Scientist: The target is a glutaredoxin domain-containing protein from Flavobacteriaceae. Its site consists mostly of loops with some helical surface, and the binder is a nanobody.

Target sequence: MKKSTAIILFLMLCLGQQLSAQQNQSKTTPVSEKKVMIVYGSDECHHCTDTKKYLKENNIEFVFYDIDKNQEALKEMLFKLKNANISLNNLSIPVIDKQGVIFTNDIPFEAFLKKLN

Starting nanobody: EVQLVESGGGVVQPGGSLRLSCAASGFAISRSTMYWYRQAAGIERELIAAILASGGTYYVDSVKGRFTISRDNSENTMYLQMNSLRAEDTGLYYCARLNGGSGGSSDEEASFLSWGQGTLVTVSS

Predicted starting complex, target first:
């Protein structure tokens, strides 16, 4: 960790901006190509908690963003809903980005969970 | 029982200011993201601002710099300070909260927004 920080700091000197992008983090490869499922929700939301539990129990990889705590995640979720022509008048959580397909918790919850498979 | 009551609307001239209030009961506004929407005649409601439980804020471009969302957790009340009002700001203003943000019920429905009754803002000369 400290070594990585030093490398990044070292690159800030000249034109080493490539280094700051090049190695550290690119999560690199396979993960970024696989389009992990993204779940937008809240830890205060029971359906969001149950959704995370369902995904874990079914061994489905996902990233969870809490829109009550993360301003950029809220902004990202709203942008995706608009681009998918999903009305914000009936906003419901969790909101799912399943490999680019955007949908919300706007049907009976058991049916919603089945869409995650 | 969750309730949201908006107030503070009225008639104001272009360039004027109004401060809207959203009094909440049945939940703590500090634990949820709270939203302001507005609806002009003949148009769907549009989201205009949000304040996160963490205190972060969000504004759509049409109100950024003119409107300020805030809250007073001790009074369980959210506010919208509207400055430099324009004719296109005329409409019914609603506050909203996502259902299921704080509730222990395992029978909670799909998480839809809870709405207030709205408060009318008219900007006209």
């Amino acid at each position: 960790m400290k070594k990585s920080t030093a490398i990044i700091l070292f690159l800030m000197l000249c034109l080493g901006q490539q280094l700051s992008a090049q190695q550290n983090q690119s999560k690199t490869t396979p993960v970024s190509e696989k389009k992990v499922m993204i779940v937008y929700g809240s830890d205060e939301c029971h359906h969001c908690t149950d959704t995370k539990k369902y995904l874990k129990e079914n061994n489905i990889e996902f990233v969870f963003y809490d829109i009550d705590k993360n301003q950029e995640a809220l902004k990202e979720m709203l942008f995706k809903l608009k681009n998918a022509n999903i009305s914000l008048n009936n906003l419901s959580i969790p909101v799912i980005d399943k490999q680019g397909v955007i949908f919300t918790n706007d049907i009976p919850f058991e049916a919603f969970l089945k869409k995650l498979n | 029982e969750v309730q949201l009551v908006e107030s503070g609307g009225g008639v104001v001239q272009p360039g004027g200011s109004l401060r809207l209030s959203c009094a909440a009961s049945g939940f703590a506004i500090s634990r949820s993201t709270m939203y302001w929407y507005r609806q002009a005649a003949g148009i769907e409601r549009e989201l205009i601002a949000a304040i996160l439980a963490s205190g972060g804020t969000y504004y759509v471009d049409s109100v950024k710099g003119r409107f300020t969302i805030s809250r007073d957790n001790s009074e369980n009340t959210m506010y919208l300070q509207m400055n430099s009002l324009r004719a296109e700001d005329t409409g019914l203003y609603y506050c909203a909260r996502l259902n299921g943000g704080s509730g222990g019920s395992s029978d909670e429905e799909a998480s839809f927004l809870s709405w207030g009754q709205g408060t009318l803002v008219t900007v006209s000369s």

How are substitutions judged?

Colleague: Structures and binding changes alike come from computer predictions, with no laboratory measurement. Each trial is compared with the baseline, the best design so far. Numbering is sequential along each chain, not by an antibody scheme.

Scientist: What does alanine 50 to phenylalanine do in CDR2?

Colleague: The predicted effect is strongly negative, so the baseline stays. The ring packs against target Leu74, which alanine only grazes, but binder Thr33 loses its hydrogen bond to the target's Ile67 backbone, and packing on target Leu88 and Lys69 suffers. The bulk probably displaces its neighbours.

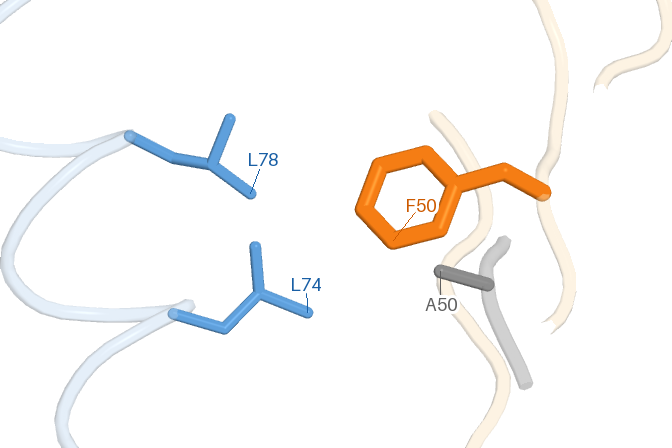
Alanine 50 to phenylalanine near target Leu74 and Leu78, with the old side chain gray, the new one orange and target residues blue. Each close-up shows one of several predicted models, with close polar atoms joined by dashes; only those that persist from model to model count as bonds in the text.

Scientist: And serine 102 to arginine, in CDR3?

Colleague: It ranks about the same and is not kept. Serine hardly reaches target Glu44, while arginine packs against it and forms a salt bridge with target Asp68. Complementary charge brings no evident benefit here.

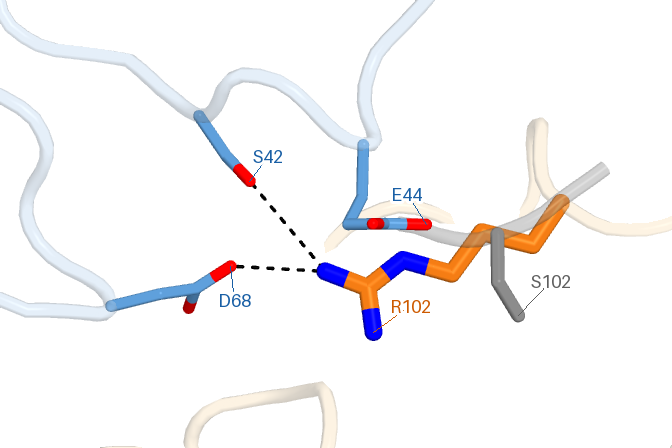
Serine 102 to arginine, with target Glu44 and Asp68.

Scientist: What about phenylalanine 112 to lysine, also in CDR3?

Colleague: Predicted affinity increases, and Lys112 enters the baseline. Phenylalanine rests on target Asn90, Ser92 and Asp106, whereas lysine only brushes target Leu91 and Ser92. However, the backbone of binder Ser111 gains a hydrogen bond to target Ser92, so the loop may settle better.

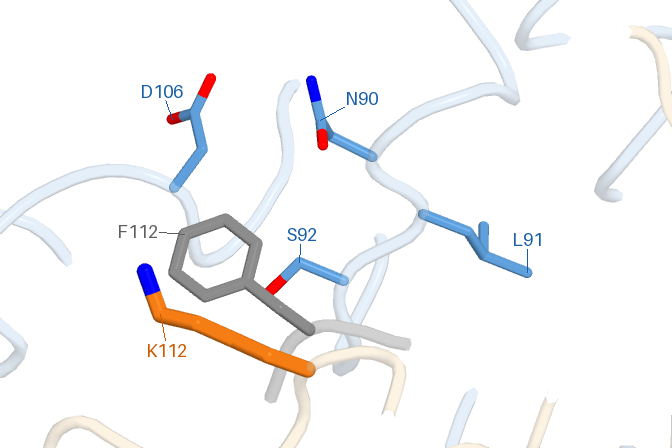
Phenylalanine 112 to lysine, with target Asn90, Leu91, Ser92 and Asp106.

Scientist: How does alanine 53 to arginine fare in CDR2?

Colleague: It is expected to hurt, so alanine stays. Arginine keeps the backbone hydrogen bond with target Asp68 and adds salt bridges to target Glu44 and Asp68. But it approaches the target's positive Lys69, and binder Thr33 and Ser111 lose hydrogen bonds, which may outweigh those gains.

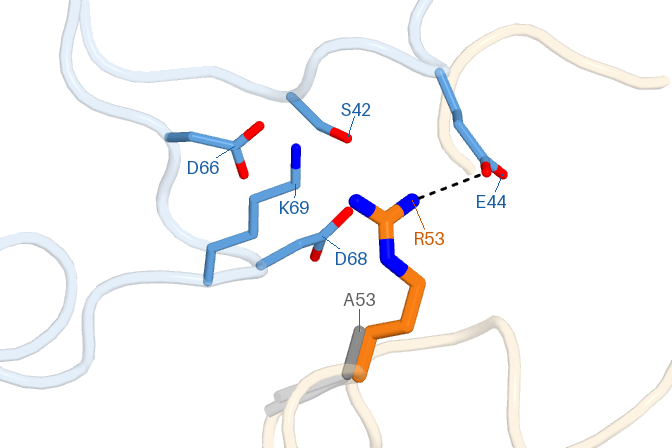
Alanine 53 to arginine, with target Glu44, Asp68 and Lys69.

Scientist: And glycine 56 to leucine, in the same loop?

Colleague: That ranks far worse and is dropped. Leucine lies against target Gln71, which glycine scarcely meets, but binder Ser54 loses its packing and hydrogen bond with target Lys69. The loop may need a backbone shape that glycine adopts more easily.

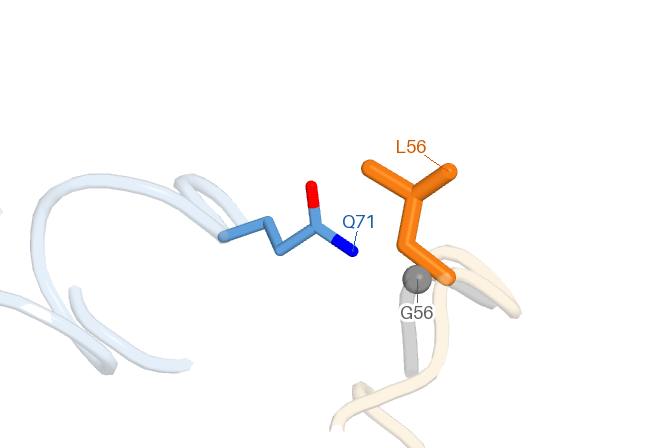
Glycine 56 to leucine, with target Gln71.

Scientist: What comes of leucine 98 to isoleucine, in CDR3?

Colleague: It is predicted to strengthen binding and is carried forward. Both side chains pack against the target's hydrophobic Leu91 and Ile93, but binder Ser111 gains packing and a hydrogen bond with target His47. Branching nearer the backbone perhaps repositions the loop.

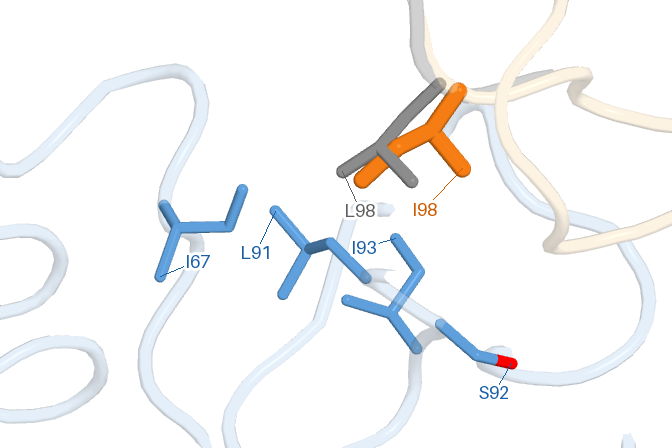
Leucine 98 to isoleucine, with target Leu91 and Ile93.

Scientist: Suppose a trial pairs threonine 57 to glutamine in CDR2 with glycine 104 to threonine in CDR3?

Colleague: The predicted effect is neutral, and neither is kept. Position 57 still bonds to target Gln71 through its backbone, while position 104 loses a faint contact with target His46. Binder Asp107 gains hydrogen bonds to target His46 and His47, without apparent advantage.

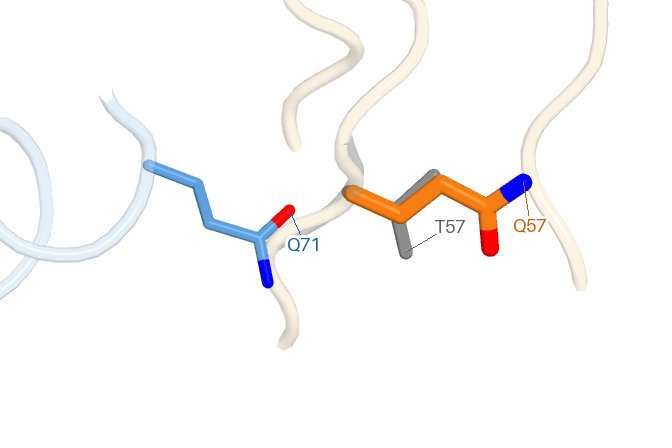
Threonine 57 to glutamine, with target Gln71.

Scientist: And serine 32 to valine in CDR1, with serine 111 to glycine in CDR3?

Colleague: The pair ranks better, and both join the baseline. Serine 32 only skims target Asp68, whereas valine packs against target Glu44. Glycine gives up serine's side-chain hydrogen bonds but retains the backbone bond with target Ile93, and the backbone of binder Ala110 gains bonds to target His47 and Asn105. Either substitution, or both, could be responsible.

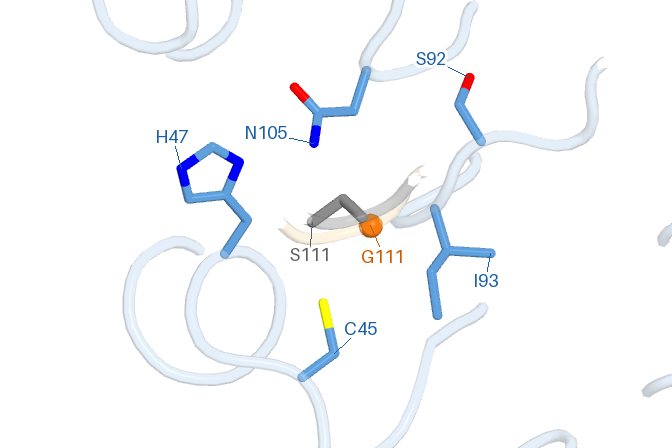
Serine 111 to glycine, with target His47, Ile93 and Asn105.

Scientist: What does leucine 52 to asparagine do in CDR2?

Colleague: Predicted affinity hardly moves, so leucine stays. Leucine lies across target Asp68 through Gln71 and Leu74. Asparagine keeps the Asp68 packing and hydrogen-bonds to the backbones of target Ile67 and Asn70. Polar bonds seem to compensate for lost packing.

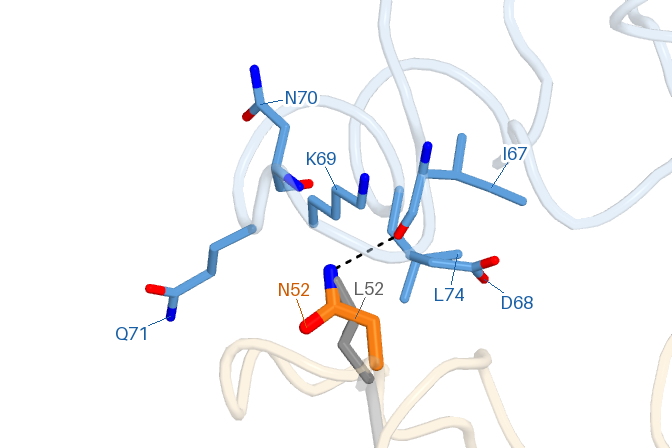
Leucine 52 to asparagine, with target Ile67, Asp68, Asn70 and Leu74.

Scientist: How about alanine 110 to aspartate, in CDR3?

Colleague: It ranks level with the baseline, which stands. Aspartate extends alanine's packing on target His47 to Cys45 and His46, and bonds to both histidines' backbones. The loss of backbone bonds from position 110 to target Asn105 and from binder Gly100 to target His46 may offset that.

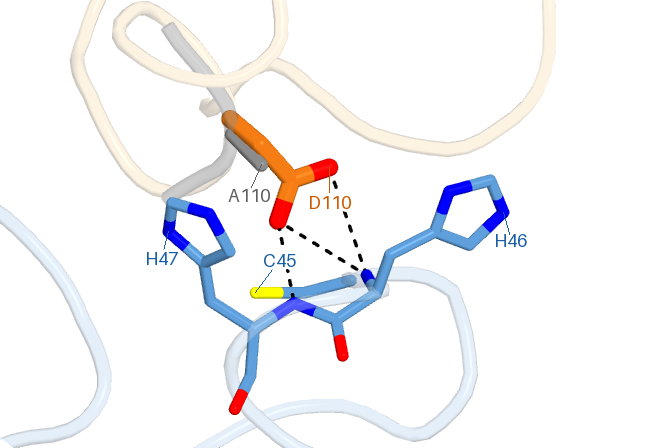
Alanine 110 to aspartate, with target Cys45, His46 and His47.

Scientist: And alanine 110 to glycine?

Colleague: No real change is predicted, and alanine remains. Its packing against target His47 goes, but the backbone bonds to target His47 and Asn105 persist, suggesting that the methyl group is dispensable.

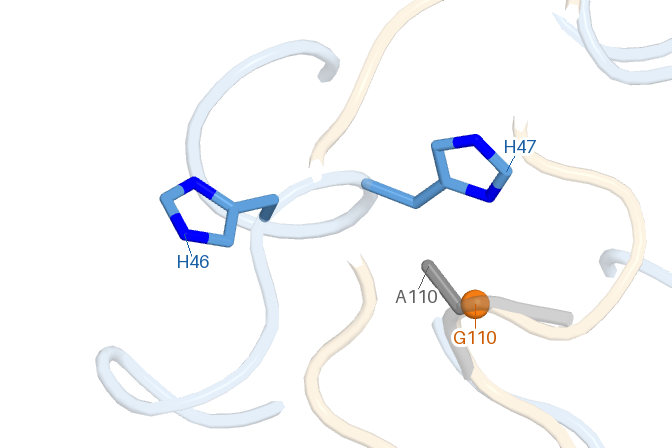
Alanine 110 to glycine, with target His46 and His47.

Scientist: Back in CDR2, what about leucine 52 to glutamine?

Colleague: It ranks about the same and is set aside. Glutamine retains leucine's packing on target Gln71 and Leu74 and, like asparagine, bonds to the backbones of target Ile67 and Asn70. This spot appears to accept an amide as readily as leucine.

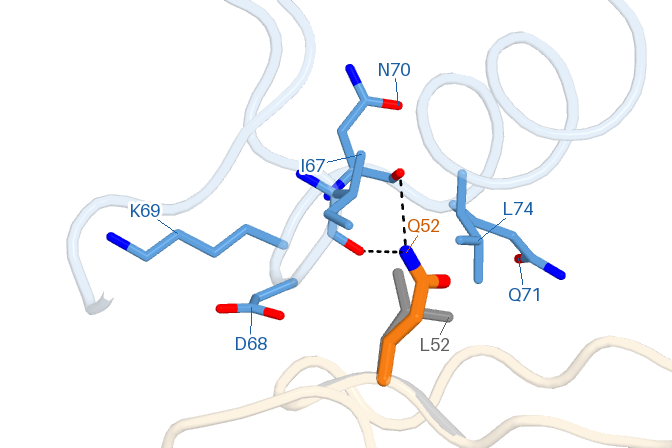
Leucine 52 to glutamine, with target Ile67, Asn70, Gln71 and Leu74.

Scientist: What happens with arginine 31 to leucine, in CDR1?

Colleague: It is expected neither to help nor to hurt, so arginine stays. Both residues rest against target Glu44, which suggests that the positive charge adds little in this baseline.

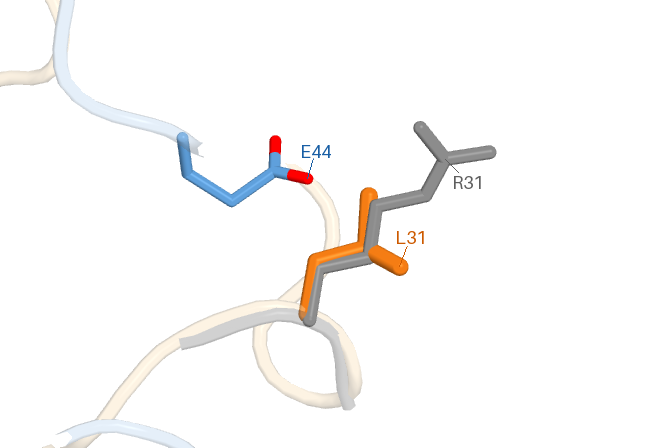
Arginine 31 to leucine, with target Glu44.

Scientist: And tyrosine 58 to phenylalanine in CDR2, together with lysine 112 to tryptophan in CDR3?

Colleague: Predicted binding is essentially unchanged, and neither is adopted. Either ring at 58 packs against target Lys75 and Leu78, so the hydroxyl looks unnecessary. Tryptophan bonds to the backbone of target Asn105, which lysine only grazes. The earlier gain at 112 is therefore hard to attribute simply to removing an aromatic ring.

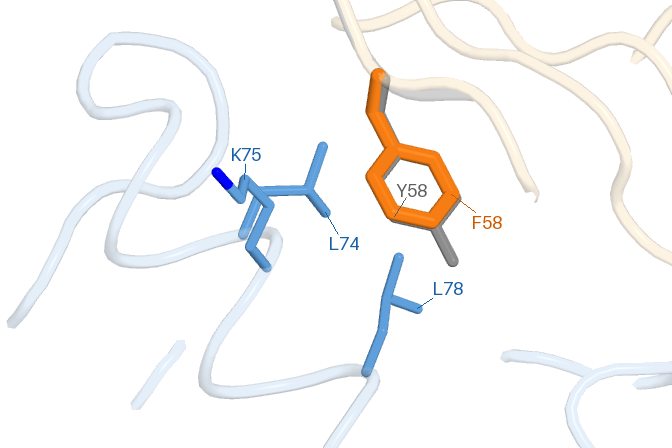
Tyrosine 58 to phenylalanine, with target Lys75 and Leu78.

Scientist: How does isoleucine 98 to phenylalanine do in CDR3?

Colleague: The two rank about equally, and isoleucine is retained. In this baseline isoleucine packs against target Ile93, while the ring also reaches target Ile67, Leu91 and Ser92. Binder Tyr35 loses its contact with that leucine, possibly cancelling the gain.

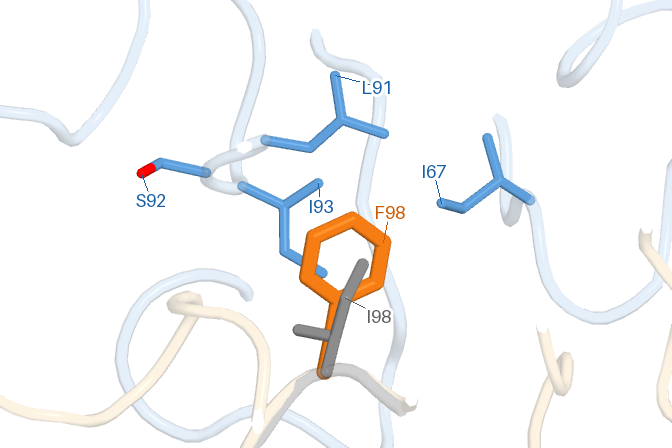
Isoleucine 98 to phenylalanine, with target Ile67, Leu91, Ser92 and Ile93.

Scientist: What about alanine 53 to histidine, in CDR2?

Colleague: Predicted affinity decreases, so the baseline holds. Histidine preserves alanine's packing and backbone bond with target Asp68, but binder Ser54 loses its hydrogen bond to the target's Lys69 backbone. Taken with arginine, this suggests that large side chains here disturb nearby bonds.

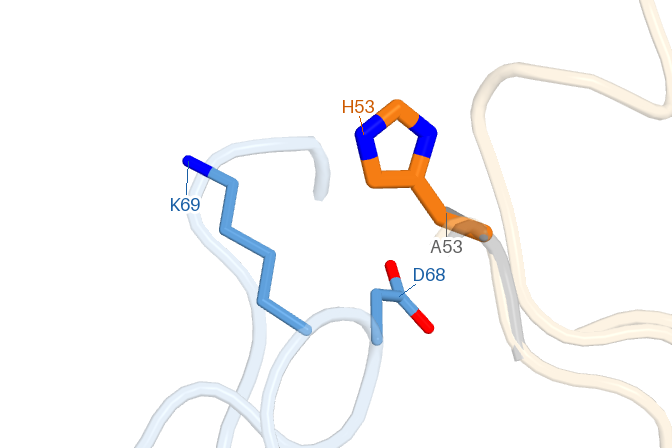
Alanine 53 to histidine, with target Asp68 and Lys69.

Scientist: And valine 32 to arginine in CDR1, with alanine 110 to asparagine in CDR3?

Colleague: Their combined predicted effect is negligible, and neither is kept. Arginine keeps valine's contact with target Glu44 and adds a salt bridge to target Asp68, while asparagine adds bonds to the backbones of target His46 and His47. Binder Arg31 and Tyr58 lose packing, which may balance this.

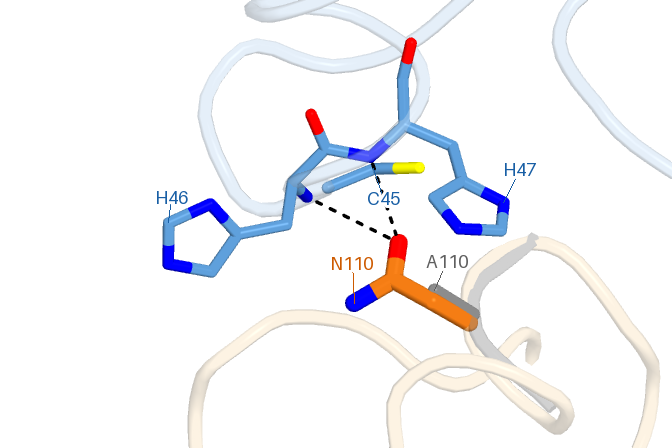
Alanine 110 to asparagine, with target Cys45, His46 and His47.

Scientist: What does threonine 57 to tyrosine do in CDR2?

Colleague: The ranking barely shifts, and threonine stays. Binder Tyr58 loses its packing on target Lys75, but position 57 still bonds to target Gln71. That bond uses the binder's backbone, which probably explains why different side chains serve.

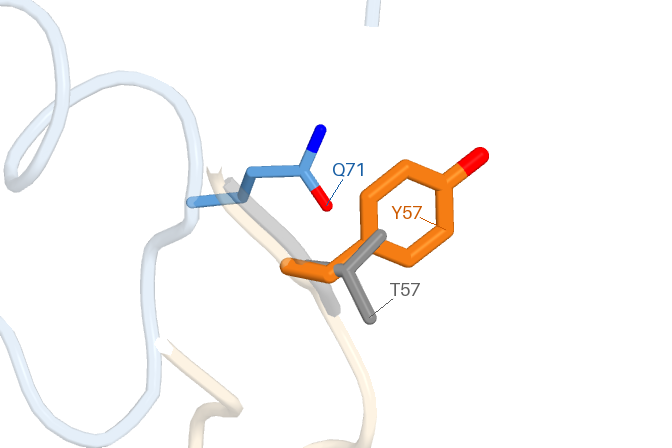
Threonine 57 to tyrosine, with target Gln71.

Scientist: Which design is best overall?

Colleague: The one combining serine 32 to valine, leucine 98 to isoleucine, serine 111 to glycine and phenylalanine 112 to lysine. It ranks far better than the start, and its interface is predicted with confidence.

Its sequence: EVQLVESGGGVVQPGGSLRLSCAASGFAISRVTMYWYRQAAGIERELIAAILASGGTYYVDSVKGRFTISRDNSENTMYLQMNSLRAEDTGLYYCARINGGSGGSSDEEAGKLSWGQGTLVTVSS

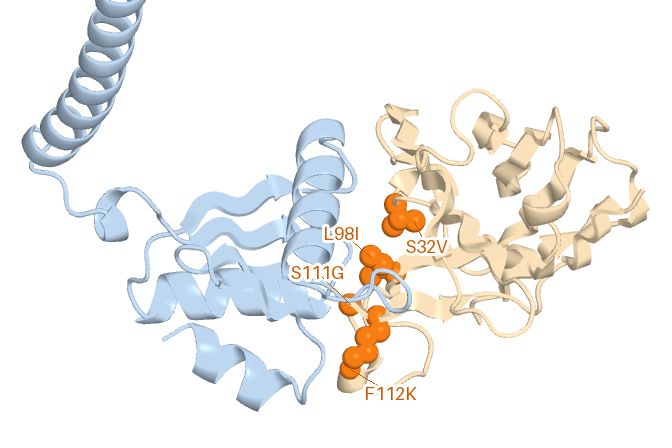
The whole final complex, with the target pale blue, the binder pale orange and side chains that differ from the start as orange spheres.

Scientist: So what does this target want from a binder?

Colleague: The predictions favor preserving hydrogen bonds to its backbone. Binder Thr33, Ala53 and Ser54 hold the target's Ile67 to Lys69 loop, and binder Gly111 pairs with target Ile93. Nearby, the backbone of binder Ala110 bonds to target His47 and Asn105, while binder Tyr58 and Tyr37 cover target Leu78 and Leu88, respectively.

For the binder's side chains, they favor small residues at 50, 53 and 56, isoleucine or phenylalanine at 98, lysine over phenylalanine at 112, and Val32 together with Gly111. Position 52 accepts leucine or an amide, and 31, 57 and 110 tolerate the alternatives tried. The main thing to avoid is bulk at the small CDR2 positions, where added packing or salt bridges come with lost neighbouring bonds and weaker predicted binding.